# Minibinder mutations against an Rrf2 family protein

An arginine on a target helix sits at the centre of this site, contacted by side chains from two helices of a 68-residue minibinder. The target is an Rrf2 family protein from the Terrabacteria group. Every structure and binding effect here is computed rather than measured.

Target sequence: MQISSRFTIAIHTLTCISIFQGEHKVTSEFLARSVNVNPVIIRKVLGQLKNADLVQVQRGSGGATLARPLAEMTLLDVFNAVESIENQQLFSFHDQPNPDCPVGRNIHQVLDNRLEEIQKAMEVKMKSMTLEDILDDTKALIEKSQ

Starting binder: DPNLTADERVDQVVFAIYDAMKSGELTPADVRRLFRAKARELQAKAKSEGLTEFERQLLAFIEYELSQ

Structure prediction before any mutation:
Amino acid sequence: MQISSRFTIAIHTLTCISIFQGEHKVTSEFLARSVNVNPVIIRKVLGQLKNADLVQVQRGSGGATLARPLAEMTLLDVFNAVESIENQQLFSFHDQPNPDCPVGRNIHQVLDNRLEEIQKAMEVKMKSMTLEDILDDTKALIEKSQ
Amino acid sequence: DPNLTADERVDQVVFAIYDAMKSGELTPADVRRLFRAKARELQAKAKSEGLTEFERQLLAFIEYELSQ
Repeated sequence: MQISSRFTIAIHTLTCISIFQGEHKVTSEFLARSVNVNPVIIRKVLGQLKNADLVQVQRGSGGATLARPLAEMTLLDVFNAVESIENQQLFSFHDQPNPDCPVGRNIHQVLDNRLEEIQKAMEVKMKSMTLEDILDDTKALIEKSQ
Repeated sequence: DPNLTADERVDQVVFAIYDAMKSGELTPADVRRLFRAKARELQAKAKSEGLTEFERQLLAFIEYELSQ
């Protein structure tokens, strides 16, 4: 199973909001043009980010702004906001391995801890990376290409 | 609001629903029920009369949410 593109869309969205919120009304349509996706996907992502207290939407104006500094947002915060992983598990285990097969009756005992360790390693790595780092790298590349 | 584009009106509706869910005024089940009812209404209107731009974009969002 592939982690959805909502994760990278959310990071792209937060970066755009950070760069443009002082100069533009950052609406779903503005973001949809930059990300190059249907606005319905942007609306979903903004709703999830708002529910996680990562963005605010200005009443009346309709534009999005950051709810807190990007230095206080990690990739794990964004992942948890936009990925709907079932039972908080990254990996789906196939249902009811056949207990009449020696492999089927033992495969959970062999794999469960390994899958848990892999997921935890991913979460630790994501927690070590901030959106501020993403923003700084983006700005550096923008400046280099001008 | 007469000064809002269709996009902005849809944004305000969507974010109001998220606010209502966060506050507990609507459960996720309540939202799904309202979305199914609204989708049926707008789909019927699309076939008989057509939709305004606001209605078209709202329906697109609702259909996306129900497909998830």

That arginine is Arg43. At the start it meets Asp7, Val10 and Asp11 from binder helix 1, and Gln57 and Phe61 from helix 3. Nearby, target lysines pair with acidic binder side chains. Each round mutates the incumbent, the best binder so far, and is judged against it.

Round 1. Val10→Glu with Ala60→Ile is predicted to be severely damaging. In the incumbent, Val10 rests against target Arg43, while Ala60 on helix 3 only grazes target Val40. The variant has no reliable pose, and the two mutations' effects cannot be separated.

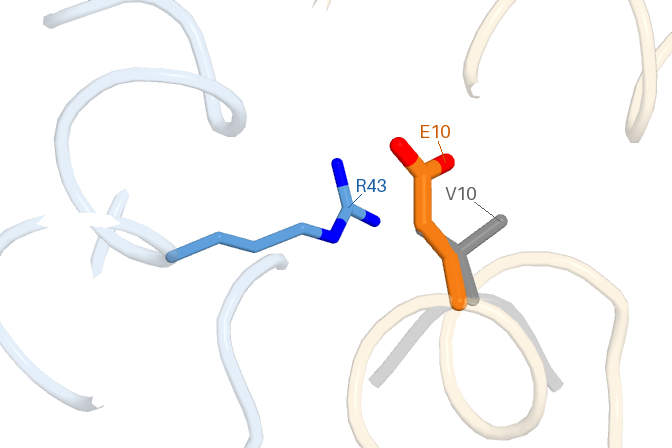
Val10→Glu beside target Arg43, with the old side chain gray, the new one orange and the target blue. Dashes in these pictures mark polar contacts in a single prediction; the description keeps to bonds found in a majority of the models.

Round 2. Gln12→Arg, on helix 1, is predicted to be tolerated, with no real change. The glutamine brushes target Arg59 and Gly60, and the arginine only Gly60, so little seems at stake. The incumbent stays.

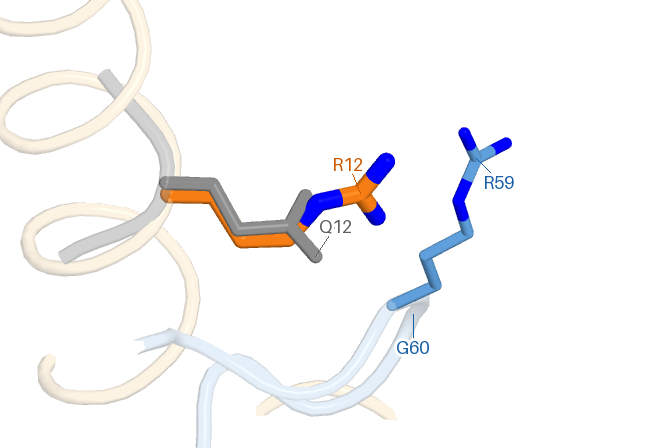
Gln12→Arg with target Arg59 and Gly60.

Round 3. The prediction for Lys22→Ser is neutral. This helix 1 position gives up a salt bridge to target Asp53 for a glancing contact with Asn51, which suggests the bridge is dispensable. The mutation is not kept.

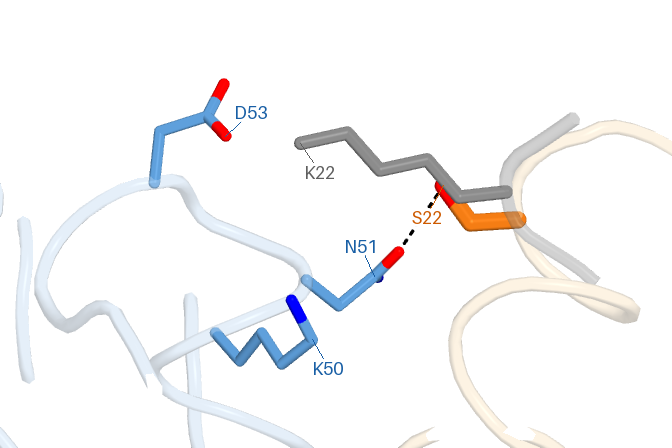
Lys22→Ser with target Lys50, Asn51 and Asp53.

Round 4. Together, Val10→Gln and Asp19→Tyr are predicted to be highly damaging. Both lie on helix 1, where the valine contacts target Arg43 and the aspartate pairs with target Lys50. Tyrosine lacks the charge for that pairing, but with no dependable pose the blame cannot be divided.

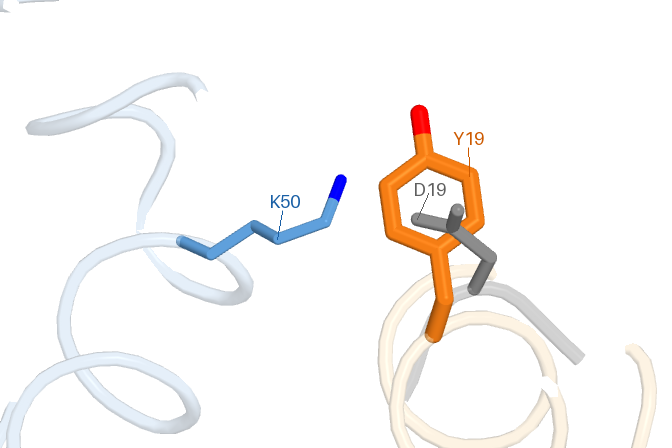
Asp19→Tyr near target Lys50, with the variant laid onto the incumbent's pose.

Round 5. Combining Val10→Trp with Tyr18→Gln is predicted to do severe damage. Beforehand, these helix 1 residues lie against target Arg43 and Gly47, respectively; afterwards, the binder cannot be placed with confidence. Tryptophan may crowd the arginine, though the glutamine could also contribute.

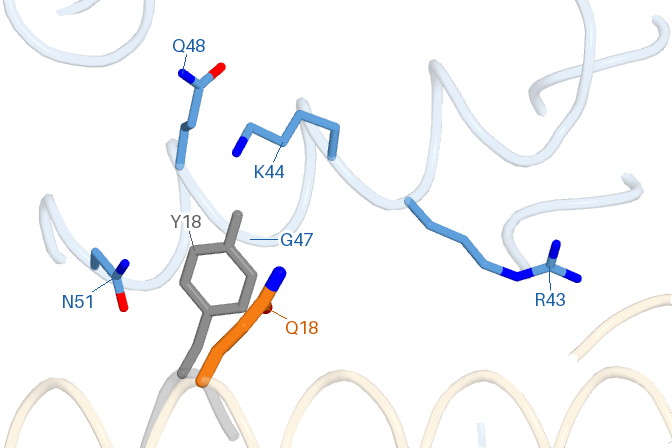
Tyr18→Gln with target Arg43, Lys44, Gly47, Gln48 and Asn51.

Round 6. Asp11→Leu alone is predicted to be severely damaging. From helix 1, Asp11 hydrogen-bonds to both the backbone and side chain of target Ser28 and forms a salt bridge with Arg43. Leucine is of broadly similar shape but can make none of these bonds, which probably explains why no convincing complex emerges.

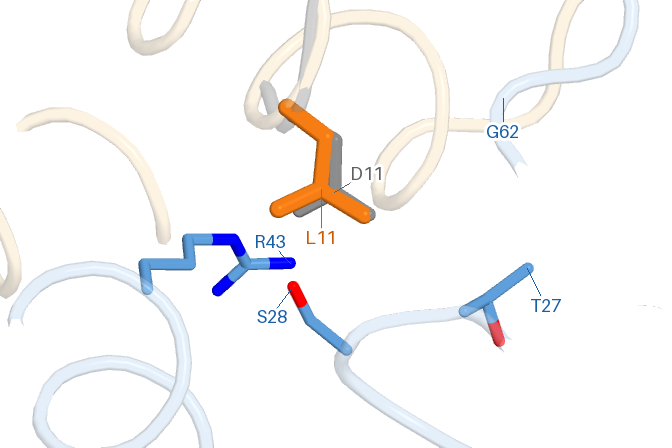
Asp11→Leu laid onto the incumbent's pose, with target Thr27, Ser28, Arg43 and Gly62.

Round 7. For Phe15→Asn plus Ala60→Leu, the predicted effect is very damaging. Phe15 on helix 1 covers a patch formed by target Leu46, Gly47, Lys50 and Val57. A small polar amide would plausibly cover it poorly, but leucine also adds bulk near target Val40, and the variant's pose is too uncertain to distinguish the two.

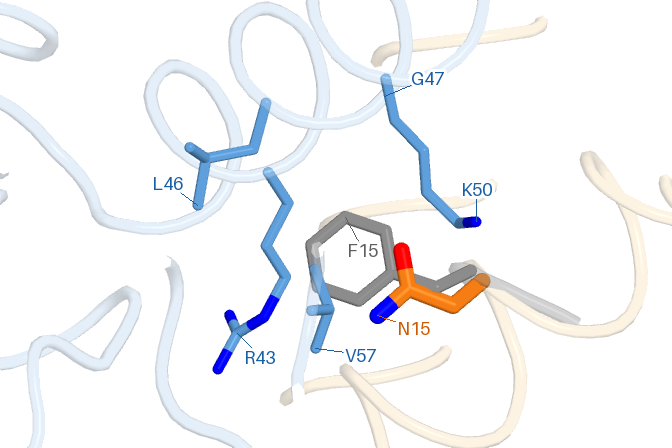
Phe15→Asn laid onto the incumbent's pose, with target Leu46, Gly47, Lys50 and Val57.

Round 8. Glu8→Asn, early in helix 1, is predicted to be damaging. A salt bridge with target Lys25 gives way to faint contacts with Thr27, Ser61 and Gly62. The lost charge is the likely cost, and new packing between binder Tyr18 and target Asn51 does not make up for it.

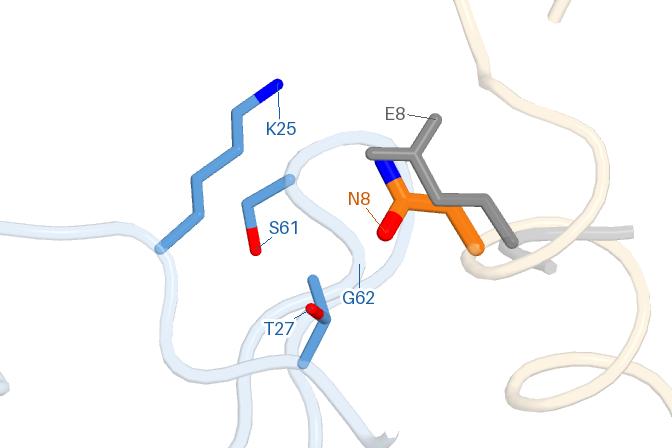
Glu8→Asn with target Lys25, Thr27, Ser61 and Gly62.

Round 9. Ala6→Pro with Glu65→Asp is predicted to be advantageous, and both enter the incumbent. Position 6 on helix 1 makes no lasting target contact either way. On helix 3, the shorter acid keeps the salt bridge to target Lys44 but loses the packing against it, while binder Asp19 gains a bridge to target Arg59. Neither mutation can be credited alone.

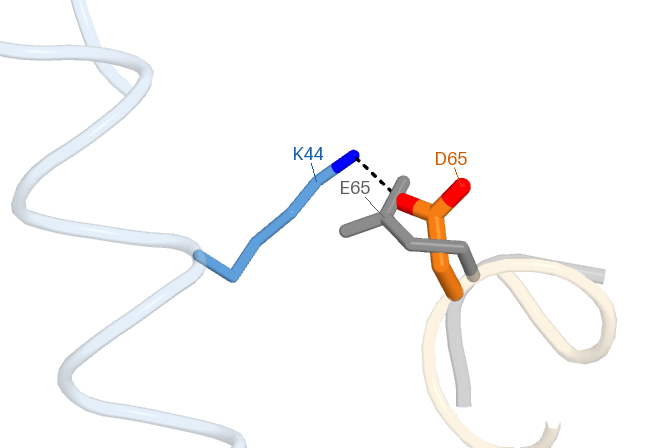
Glu65→Asp with target Lys44.

Round 10. Tyr18→Ala brings a predicted advantage and is carried forward. The incumbent's tyrosine hydrogen-bonds to target Lys44 and lies on Gly47; alanine drops that bond and nestles against Gly47 and Lys50. Binder Asp11, Val14 and Lys22 gain packing, although Phe15 loses target Gly47 and Asp19 loses target Arg59. The smaller side chain may let helix 1 settle closer.

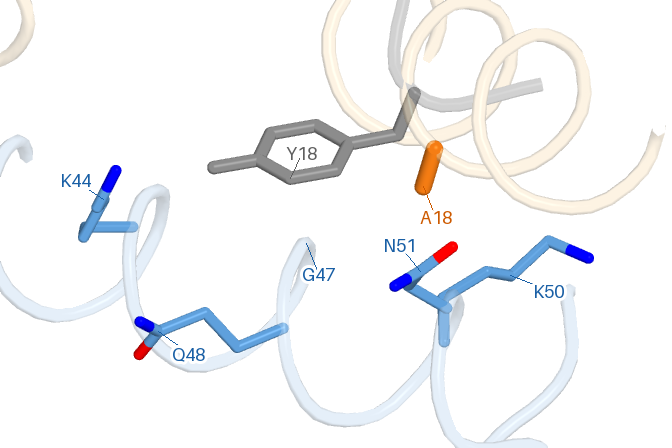
Tyr18→Ala with target Lys44, Gly47, Gln48, Lys50 and Asn51.

Round 11. Glu8→Asp is predicted to be tolerated, without gain, so Glu8 stays. Aspartate loses packing against target Lys25 and Thr27 but retains the Lys25 salt bridge. Set beside round 8, this suggests that charge matters more than length here.

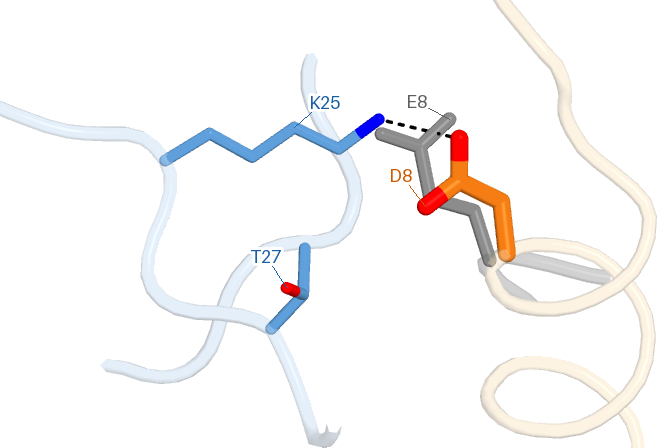
Glu8→Asp with target Lys25 and Thr27.

Round 12. With Asp7→Ser, the predicted effect is advantageous, giving a new incumbent. Asp7 holds a negative charge close to target Glu29 and by now lacks its initial bridge to Arg43. Serine hydrogen-bonds to both target residues, and its backbone also bonds to Arg43. Trading repulsion for hydrogen bonds is the probable benefit.

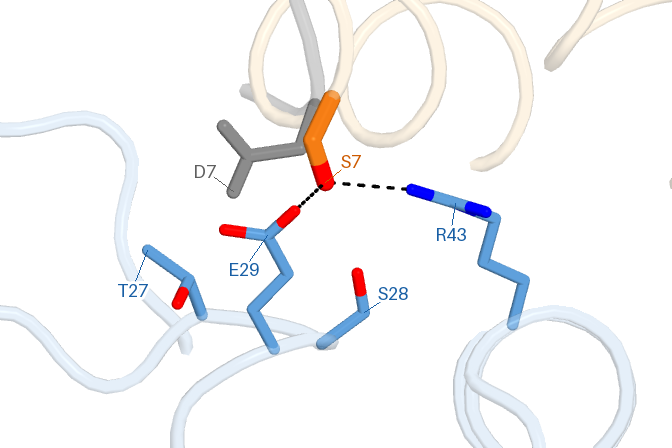
Asp7→Ser with target Thr27, Ser28, Glu29 and Arg43.

Round 13. Pairing Glu8→Trp with Asp19→Glu is predicted to be highly damaging. The binder adopts a different pose, and these positions lose their salt bridges to target Lys25 and Lys50. Tryptophan lies against target Ile3, while the glutamate finds no steady partner. Either mutation could drive the shift.

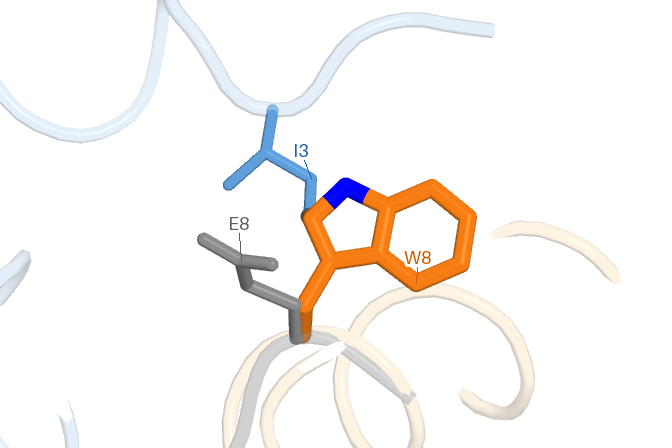
Glu8→Trp near target Ile3, with the old binder laid onto the new pose.

Round 14. On its own, Val10→Gln is predicted to be severely damaging. Glutamine still lies against target Arg43, and only binder Glu8's packing with target Thr27 disappears, so the contacts do not explain so large a drop. A compact nonpolar side chain may fit best here, consistent with rounds 1, 4 and 5.

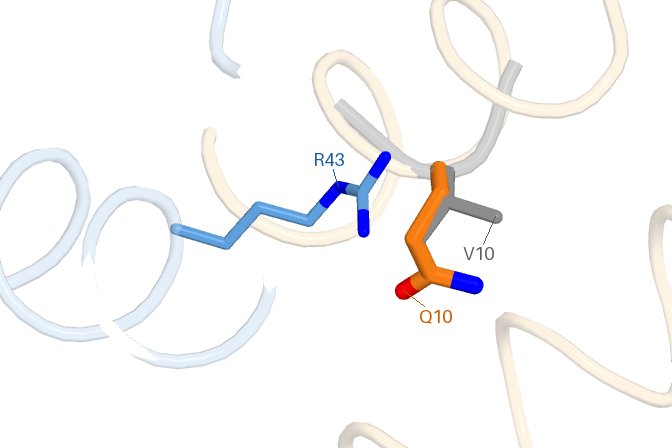
Val10→Gln with target Arg43.

Round 15. Asp11→Lys with Asp65→Glu is predicted to be very damaging. No trustworthy pose remains. Lysine puts a positive charge where the aspartate engaged target Ser28 and Arg43. It is the likelier cause, though untested alone, since Glu65 pairs with target Lys44 in the starting binder.

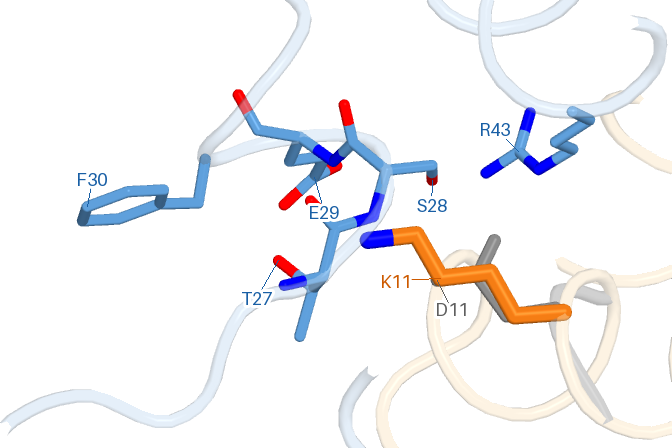
Asp11→Lys laid onto the incumbent's pose, with target Thr27, Ser28, Glu29, Phe30 and Arg43.

Round 16. For Phe61→Glu on helix 3, severe damage is predicted. The ring spans target Val40, Arg43 and Lys44; glutamate reaches the first two and adds a salt bridge to Arg43. Binder Ser7, Asp11 and Phe15 each lose a contact as well. A new charge pair apparently cannot replace the ring's broad packing.

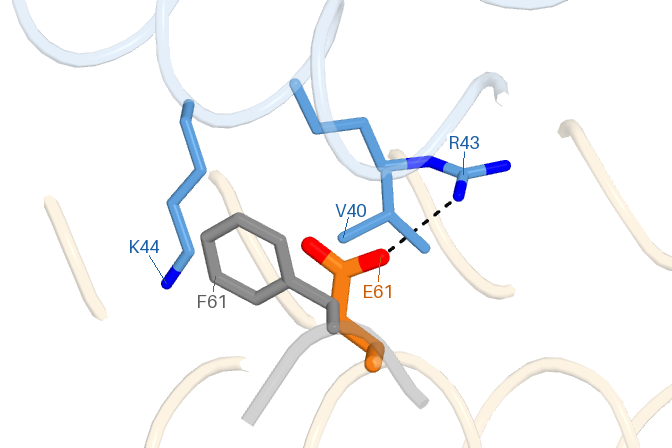
Phe61→Glu with target Val40, Arg43 and Lys44.

The best design is the incumbent from round 12, carrying Ala6→Pro, Asp7→Ser, Tyr18→Ala and Glu65→Asp. Its modelled interface is confident, and the set is predicted to be strongly advantageous over the start.

Final binder: DPNLTPSERVDQVVFAIADAMKSGELTPADVRRLFRAKARELQAKAKSEGLTEFERQLLAFIEYDLSQ

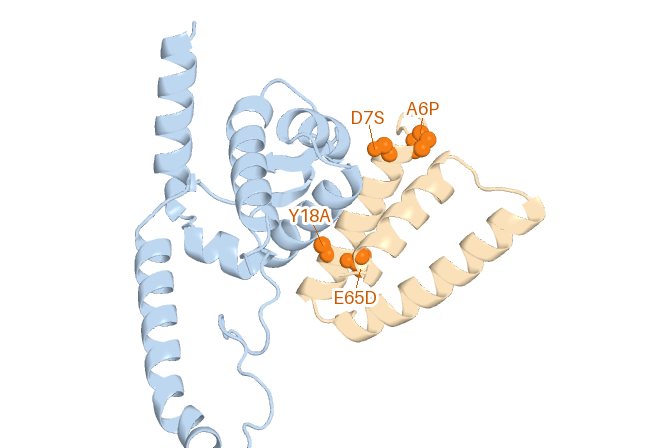
The final complex, with the target pale blue, the binder pale orange and side chains that differ from the start as orange spheres.

The predictions favor a binder that surrounds target Arg43 with compact nonpolar Val10, aromatic Phe61 and an Asp11 that also bonds to target Ser28. They favor a small, neutral hydrogen-bonding residue at binder position 7, an acid of either length at 8, and alanine over tyrosine at 18. Binder Phe15 and Tyr64 cover nonpolar patches, and Asp19 and Asp65 pair with target lysines, though none of these four is tested alone. The predictions argue against an acid facing target Glu29, removing the negative charge at binder position 8 or 11, polar or possibly bulky residues at 10, and exchanging the ring at 61 for an acid simply because an arginine is near.